Q: The target is a DUF7079 domain-containing protein from Pseudomonadota, with this sequence: MRSVDTNRLKIWQALSSLFLDTEIDPLTYDAIARAIRESGYSQEEVQRILWNEVFPVLQANLKCVAGEWAGWSDAWLVENLRVVDEPQSRHPRGLVAREIGKCWQNIIRALGKTDTVAGQ

The starting minibinder is: SVDIDRPEYPKEFKEQMHSIQDILDRAFGGDPNLKNAISDARRALSDVKKKFPKDFALFKKLNQ

Backbone model:
């Protein structure tokens, strides 16, 4: 049985929601931003996890109408994803990468907005 | 492979799922006019889920 750091598994769960075969609720970006802040990972580390660990496995889910729509279990993610502690040299290319890149920009925007609101 | 054509699915459900799959197939086949195909497909799938929630859930379960 493979094990993974609890905070990394939470980030895997949060990022996996970007690959569900359904429209992303705008509040989902706020929830992902909260998970990132609570994880102890930097924004740059989470970006690396997205492109090195989550995207390679989950991108296929967006290529057909039969993709997962409700989510993956912790056990499934632990079994199917791999930790890749290497610098990201470049973003993947293609239609899925373009869509996920737009989603990532929304997460970055949510991270900035919540910081502004919390400054009240 | 994906089985959209089960006889117990409503006709409109089957038509909409085939249409969405066609758009995705054409986009991944390189059609430059379908650059928003993934976001369009996600929205369309959400609409099918709203209209046919039981059929959608069964379809997803049977094709995992």
């Amino acid at each position: 049985m493979r094990s993974v750091d609890t905070n990394r598994l939470k980030i895997w769960q949060a990022l996996s929601s970007l690959f569900l075969d359904t429209e992303i609720d705008p509040l989902t970006y706020d929830a992902i931003a909260r998970a990132i802040r609570e994880s102890g990972y930097s924004q740059e580390e989470v970006q690396r996890i997205l492109w090195n660990e989550v995207f390679p496995v989950l991108q296929a889910n967006l290529k057909c109408v039969a993709g997962e729509w409700a989510g993956w279990s912790d056990a499934w993610l632990v079994e199917n994803l791999r930790v890749v502690d290497e610098p990201q040299s470049r973003h993947p290319r293609g239609l899925v990468a373009r869509e996920i890149g737009k989603c990532w920009q929304n997460i970055i925007r949510a991270l900035g907005k919540t910081d502004t609101v919390a400054g009240q | 492979s994906v089985d959209i054509d089960r006889p117990e699915y409503p006709k409109e459900f089957k038509e909409q799922m085939h249409s969405i799959q066609d758009i995705l197939d054409r986009a991944f086949g390189g059609d430059p006019n379908l650059k928003n195909a993934i976001s369009d497909a996600r929205r369309a799938l959400s609409d099918v889920k709203k209209k046919f929630p039981k059929d959608f859930a069964l379809f997803k379960k049977l094709n995992q």

A: All structures and outcomes here are model-based predictions, with no experimental test behind them.

Q: Does the binder bind the target better with K to V at position 60?

A: No, it is predicted to bind worse. From binder helix 3, K60 forms a salt bridge with target D21, hydrogen bonds to the backbone of V65 and G67, and packs against A66, G67 and W69. Valine keeps only the W69 contact, and probably lacks the reach and charge this site needs.

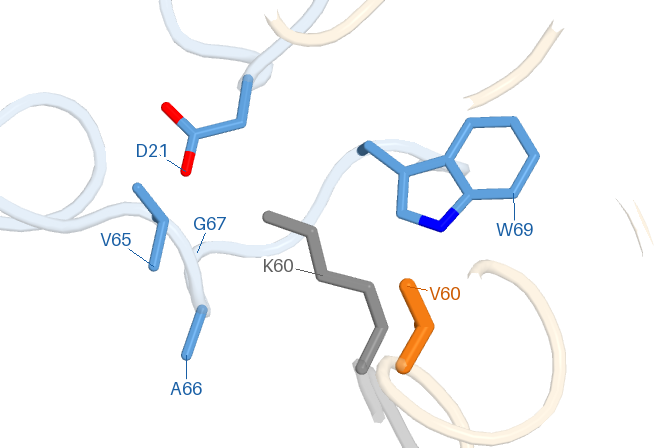
K to V at binder position 60 near target D21, V65, G67 and W69, with the old side chain gray, the new one orange and target residues blue. Each close-up shows one of several predicted models, with close polar atoms joined by dashes; the description keeps to bonds found in a majority of the models.

Q: Would L to V at position 24 count as an affinity-maturing mutation?

A: No, it erodes predicted affinity. L24, in binder helix 1, rests against target C64, whereas valine touches K63 instead. Leucine's extra length may be what reaches C64.

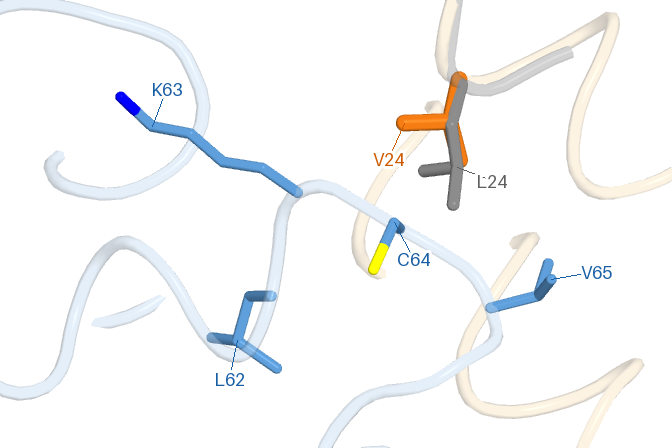
L to V at binder position 24, beside target K63 and C64.

Q: Explain what K to I at position 49 does to binding.

A: It impairs modelled binding. Both side chains pack on target W69 from binder helix 2, but elsewhere binder K60 loses its salt bridge, and binder R42 and S46 lose hydrogen bonds to target T22. The branched isoleucine may unsettle its neighbours.

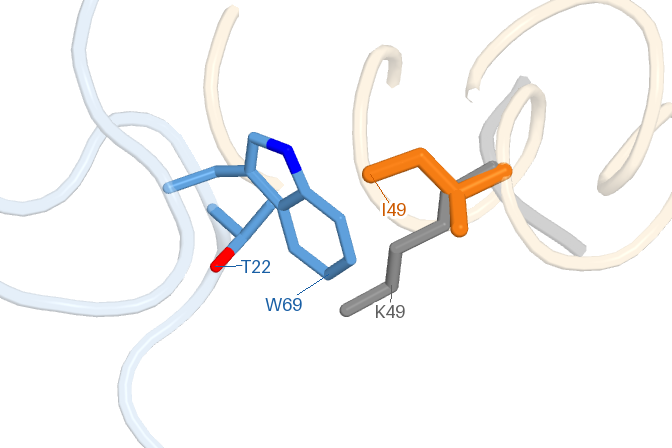
K to I at binder position 49, with target T22 and W69.

Q: Is binding better with S to T at position 39?

A: Yes, the prediction is better. In binder helix 2, serine only grazes target E99, while threonine hydrogen bonds to it. The added methyl may hold the hydroxyl in a useful orientation. Binder R42 also gains packing on E99 and binder F56 on target T22, though binder S46 loses its bond to T22. This candidate becomes the incumbent.

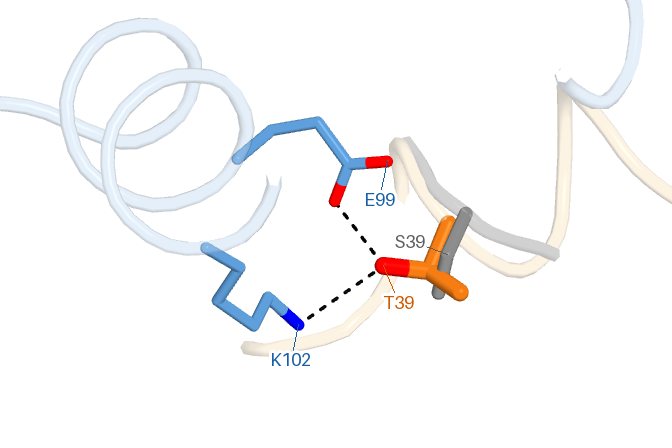
S to T at binder position 39, near target E99 and K102.

Q: Does F to S at position 28 mature affinity?

A: No, computed affinity falls below the incumbent's. F28, in binder helix 1, lies against target K63, L95 and V96, and serine hardly reaches even K63. New hydrogen bonds elsewhere apparently cannot make up for uncovering that largely hydrophobic patch.

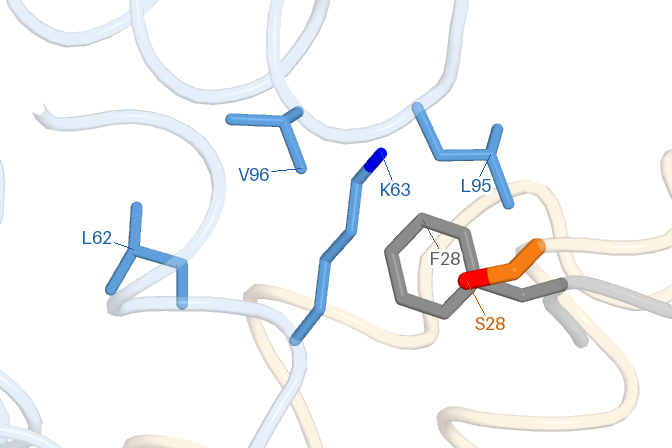
F to S at binder position 28, facing target K63, L95 and V96.

Q: What does L to Y at position 45 do to binding?

A: It severely impairs predicted binding. Tyrosine, in binder helix 2, keeps leucine's packing on target D21 and V65 and adds a hydrogen bond to the C64 backbone. However, binder V2 and F59 both come away from target A66, suggesting that the ring crowds the interface.

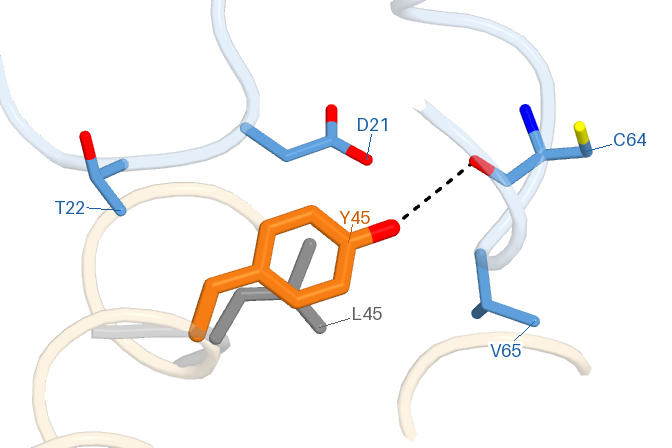
L to Y at binder position 45, among target D21, C64 and V65.

Q: With T39 now in place, does K to I at position 49 give better binding?

A: No, the prediction is far worse. Isoleucine again keeps the contact with target W69, but this time binder R42, L45 and F56 lose packing on target L62, V65 and T22, respectively. In both backgrounds the losses appear elsewhere, so flexible lysine may simply be easier to accommodate.

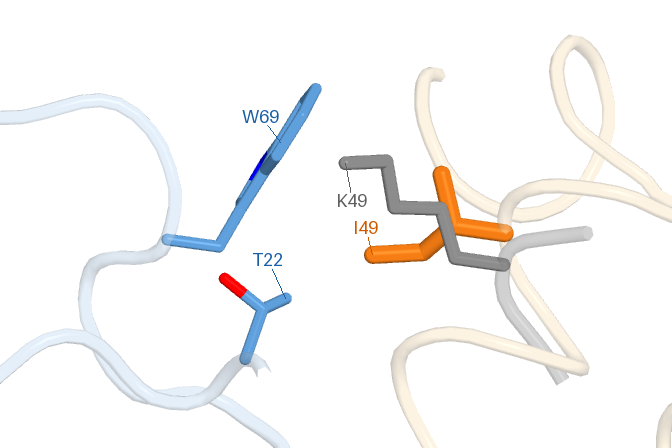
K to I at binder position 49, shown against target T22 and W69.

Q: Would F to W at position 28 be an affinity-maturing mutation?

A: No, it lowers modelled affinity. Tryptophan touches target K63, L95 and V96 just as phenylalanine does, so the contacts do not explain the drop. Together with the serine result, it suggests that phenylalanine is about the right size.

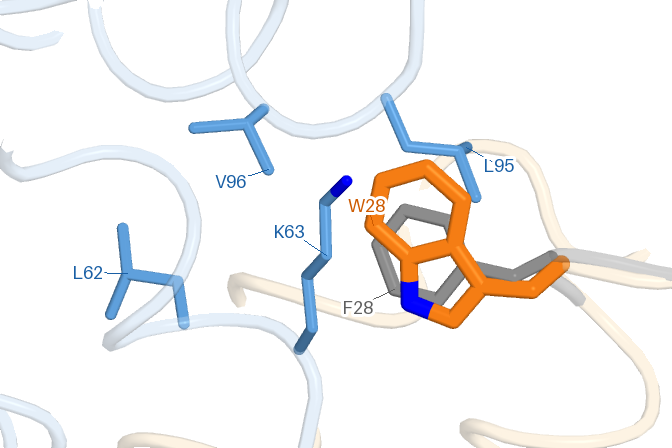
F to W at binder position 28, beside target K63, L95 and V96.

Q: Explain how K to R at position 60 affects binding.

A: It weakens predicted binding. Arginine keeps the salt bridge to target D21 and the bonds to the V65 and G67 backbone, and adds one to the D21 backbone. Yet packing on G67 goes, as do the contacts of binder R42 with target E99 and binder F56 with target T22. Charge alone seems insufficient, and lysine's slimmer tip may fit better.

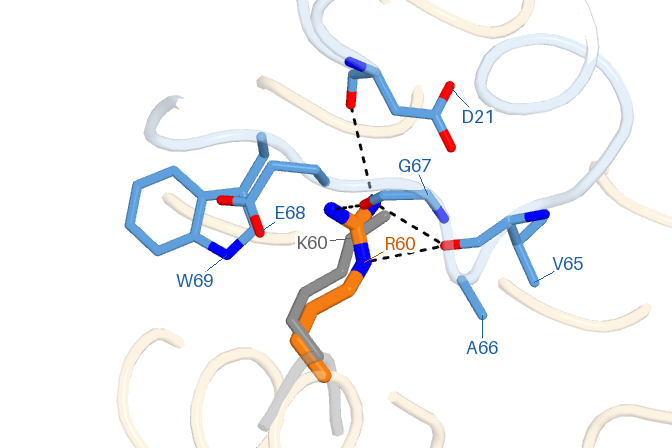
K to R at binder position 60, with target D21, V65, G67 and W69.

Q: Does the binder do better with F to L at position 59?

A: No, it is expected to bind worse. F59, in binder helix 3, covers target V65 and A66, while leucine reaches only A66. Several hydrogen bonds appear elsewhere, but they seem not to compensate for the lost hydrophobic cover.

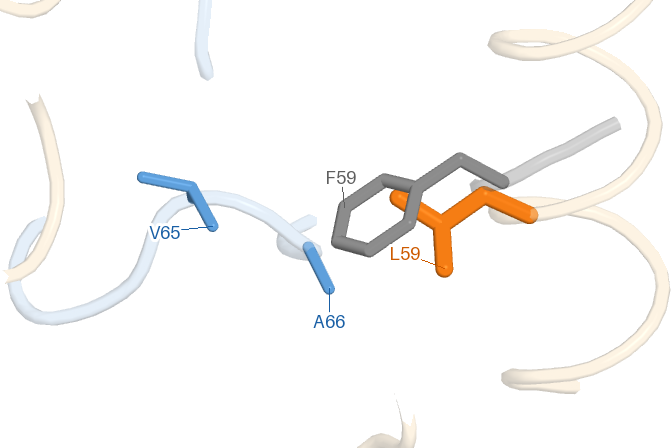
F to L at binder position 59, next to target V65 and A66.

Q: Is R to L at position 42 affinity-maturing?

A: No, predicted affinity drops sharply, and the complex cannot be modelled with confidence. From binder helix 2, R42 hydrogen bonds to the backbone of target L18, L20 and T22, forms a salt bridge with E99, and packs on I24 and L62, among others. Leucine's new contacts are uncertain, but its side chain can supply none of those polar links, which likely anchor the binder.

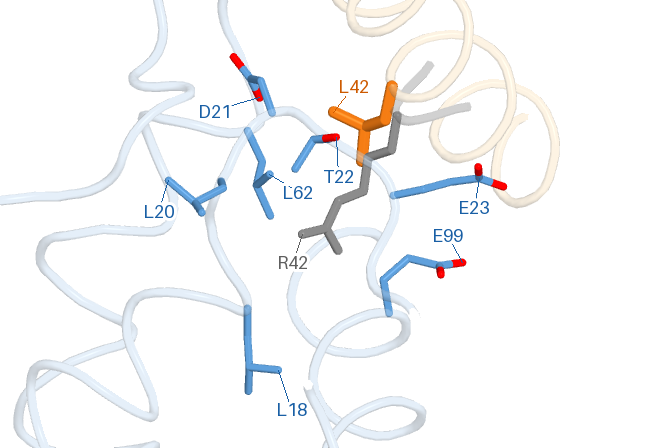
R to L at binder position 42, surrounded by target L18, L20, T22, L62 and E99.

Q: What effect does I to P at position 38 have on binding?

A: It enhances computed binding. Isoleucine packs on target L62, L95, V96 and E99. Proline keeps only L95 and E99, while binder A57 gains a contact with target W69. The local contacts do not explain the gain, but position 38 lies near the start of binder helix 2, where proline is often tolerated and may stiffen the backbone. This candidate, carrying P38 and T39, is the new incumbent.

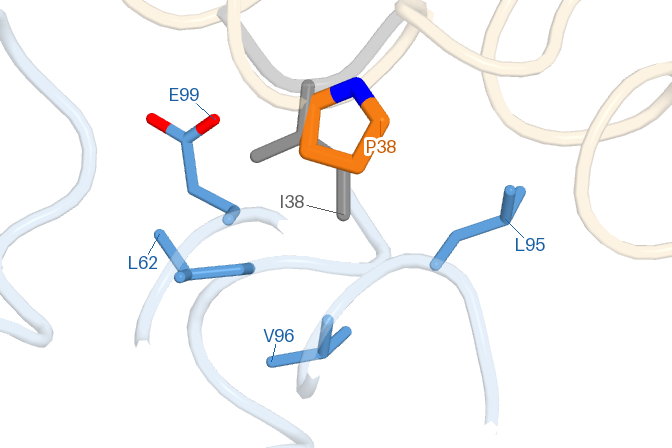
I to P at binder position 38, near target L62, L95, V96 and E99.

Q: Does T to W at position 39 make for better binding?

A: No, the prediction is much worse than for the incumbent. Tryptophan leans on target E99 without threonine's hydrogen bond, and binder R42 loses its bond to the target T22 backbone. A small, well-aimed hydroxyl seems to suit this carboxylate better than a bulky ring.

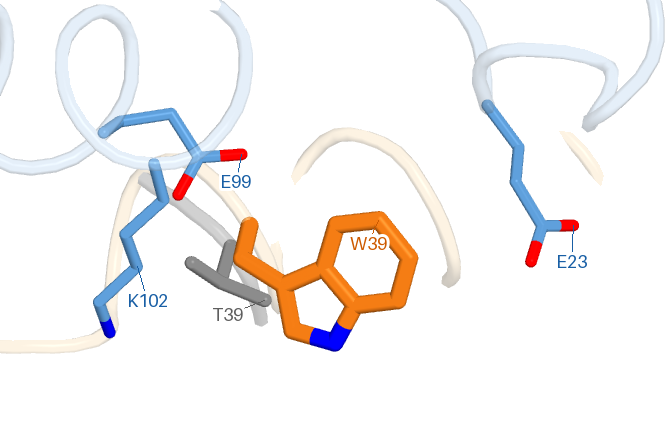
T to W at binder position 39, with target E23, E99 and K102.

Q: Would I to L at position 20 mature affinity?

A: No, it greatly erodes predicted affinity. I20, in binder helix 1, packs on target V65, which leucine scarcely touches. Binder F56 and A57 also lose contacts with target T22 and W69. The two side chains are isomers, so the branch position probably decides the fit.

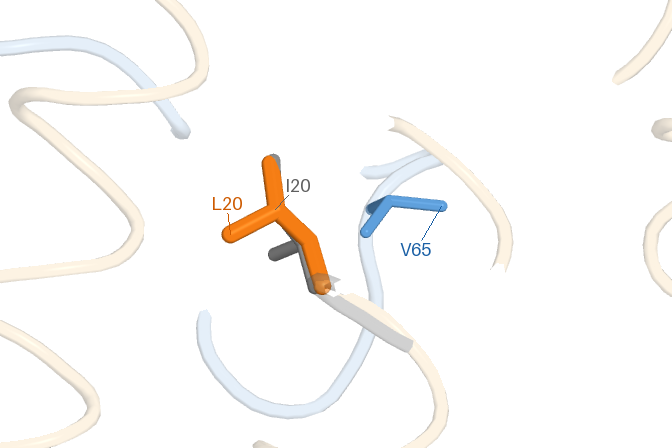
I to L at binder position 20, beside target V65.

Q: Explain what F to Y at position 56 does to binding.

A: It strongly impairs modelled binding. F56, in binder helix 3, packs on target T22 and W69. Tyrosine keeps W69 and hydrogen bonds to target D21, but gives up T22. Its hydroxyl may shift the ring, or be costly to strip of water.

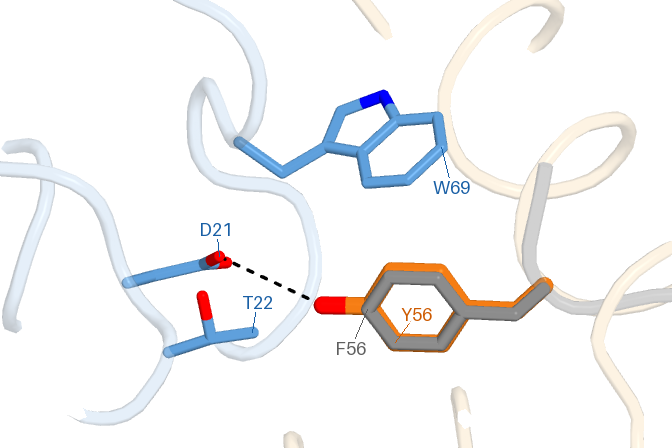
F to Y at binder position 56, among target D21, T22 and W69.

Q: Is the target bound better with F to H at position 59?

A: No, predicted binding is far worse. Like leucine, histidine keeps target A66 and loses V65. It is also more polar than phenylalanine, which probably makes it a poor match for these nonpolar side chains.

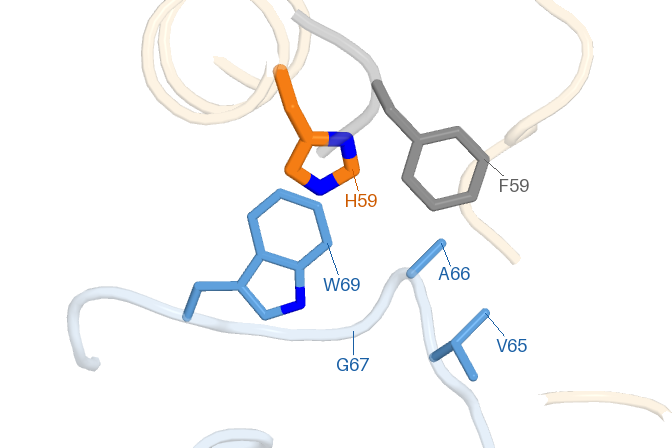
F to H at binder position 59, facing target V65 and A66.

Q: Does N to Y at position 36 count as affinity maturation?

A: No, expected affinity declines. N36, in the binder loop before helix 2, hydrogen bonds to target K102. Tyrosine exchanges that for packing on target R98, apparently a poor trade.

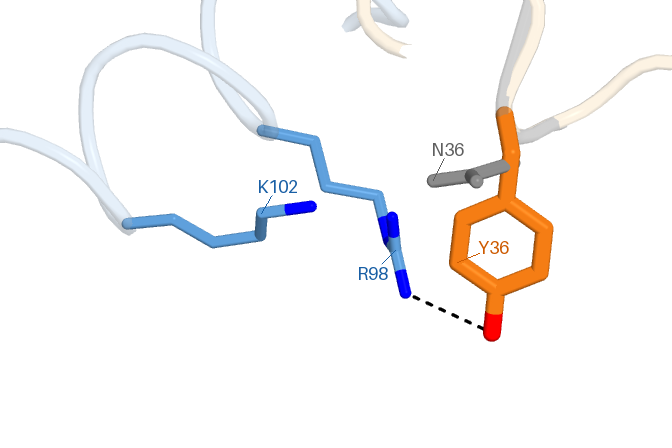
N to Y at binder position 36, near target R98 and K102.

Q: How does K to H at position 60 affect binding?

A: It impairs predicted binding. Histidine keeps the hydrogen bonds to the target V65 and G67 backbone but, being shorter and mostly uncharged, loses the D21 salt bridge, along with packing on G67. Valine, arginine and histidine all fall short, suggesting that both lysine's charge and its shape matter.

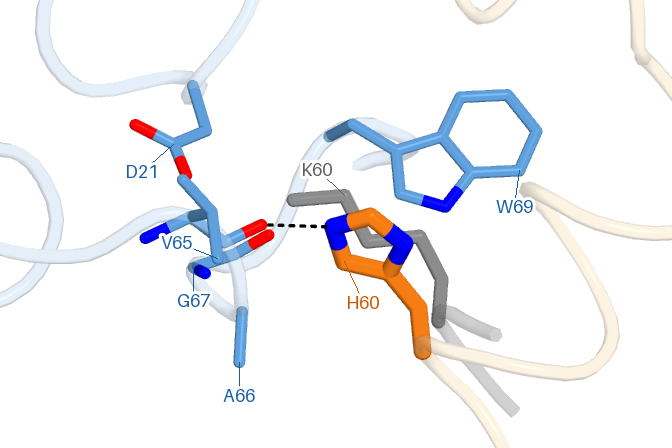
K to H at binder position 60, with target D21, V65, G67 and W69.

Q: Which design is best overall?

A: The incumbent with S to T at position 39 and I to P at position 38. It has a confidently modelled interface and is predicted to bind far better than the starting design. Its sequence is: SVDIDRPEYPKEFKEQMHSIQDILDRAFGGDPNLKNAPTDARRALSDVKKKFPKDFALFKKLNQ

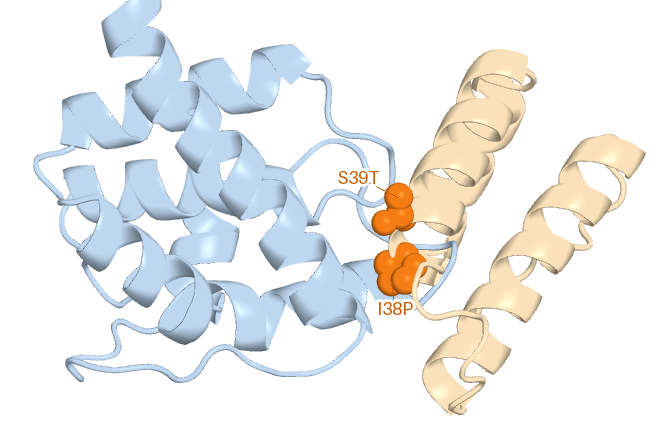
The whole final complex, with the target pale blue, the binder pale orange and the side chains that differ from the start as orange spheres.

Q: What does this target want from a binder?

A: The predictions favor two positively charged anchors: binder R42, linking the backbone of target L18, L20 and T22 to E99, and binder K60, linking target D21 to the V65 and G67 backbone.

Around them, they favor closely fitted hydrophobic side chains. Binder I20, L24, L45 and F59 enclose target C64, V65 and A66. Binder F28 covers target K63, L95 and V96, while binder F56 and the flexible K49 meet target W69. Near the start of binder helix 2, they favor proline at 38 and compact polar residues, with T39 for target E99 and N36 for target K102.

They disfavor larger aromatic rings at binder positions 28, 36, 39 and 45, smaller side chains at 24, 28 and 59, added polarity at 56 and 59, isoleucine at 49 and replacement of either anchor. Even a close substitute, such as leucine at 20 or arginine at 60, can lower predicted affinity, and an extra hydrogen bond often fails to repay lost packing.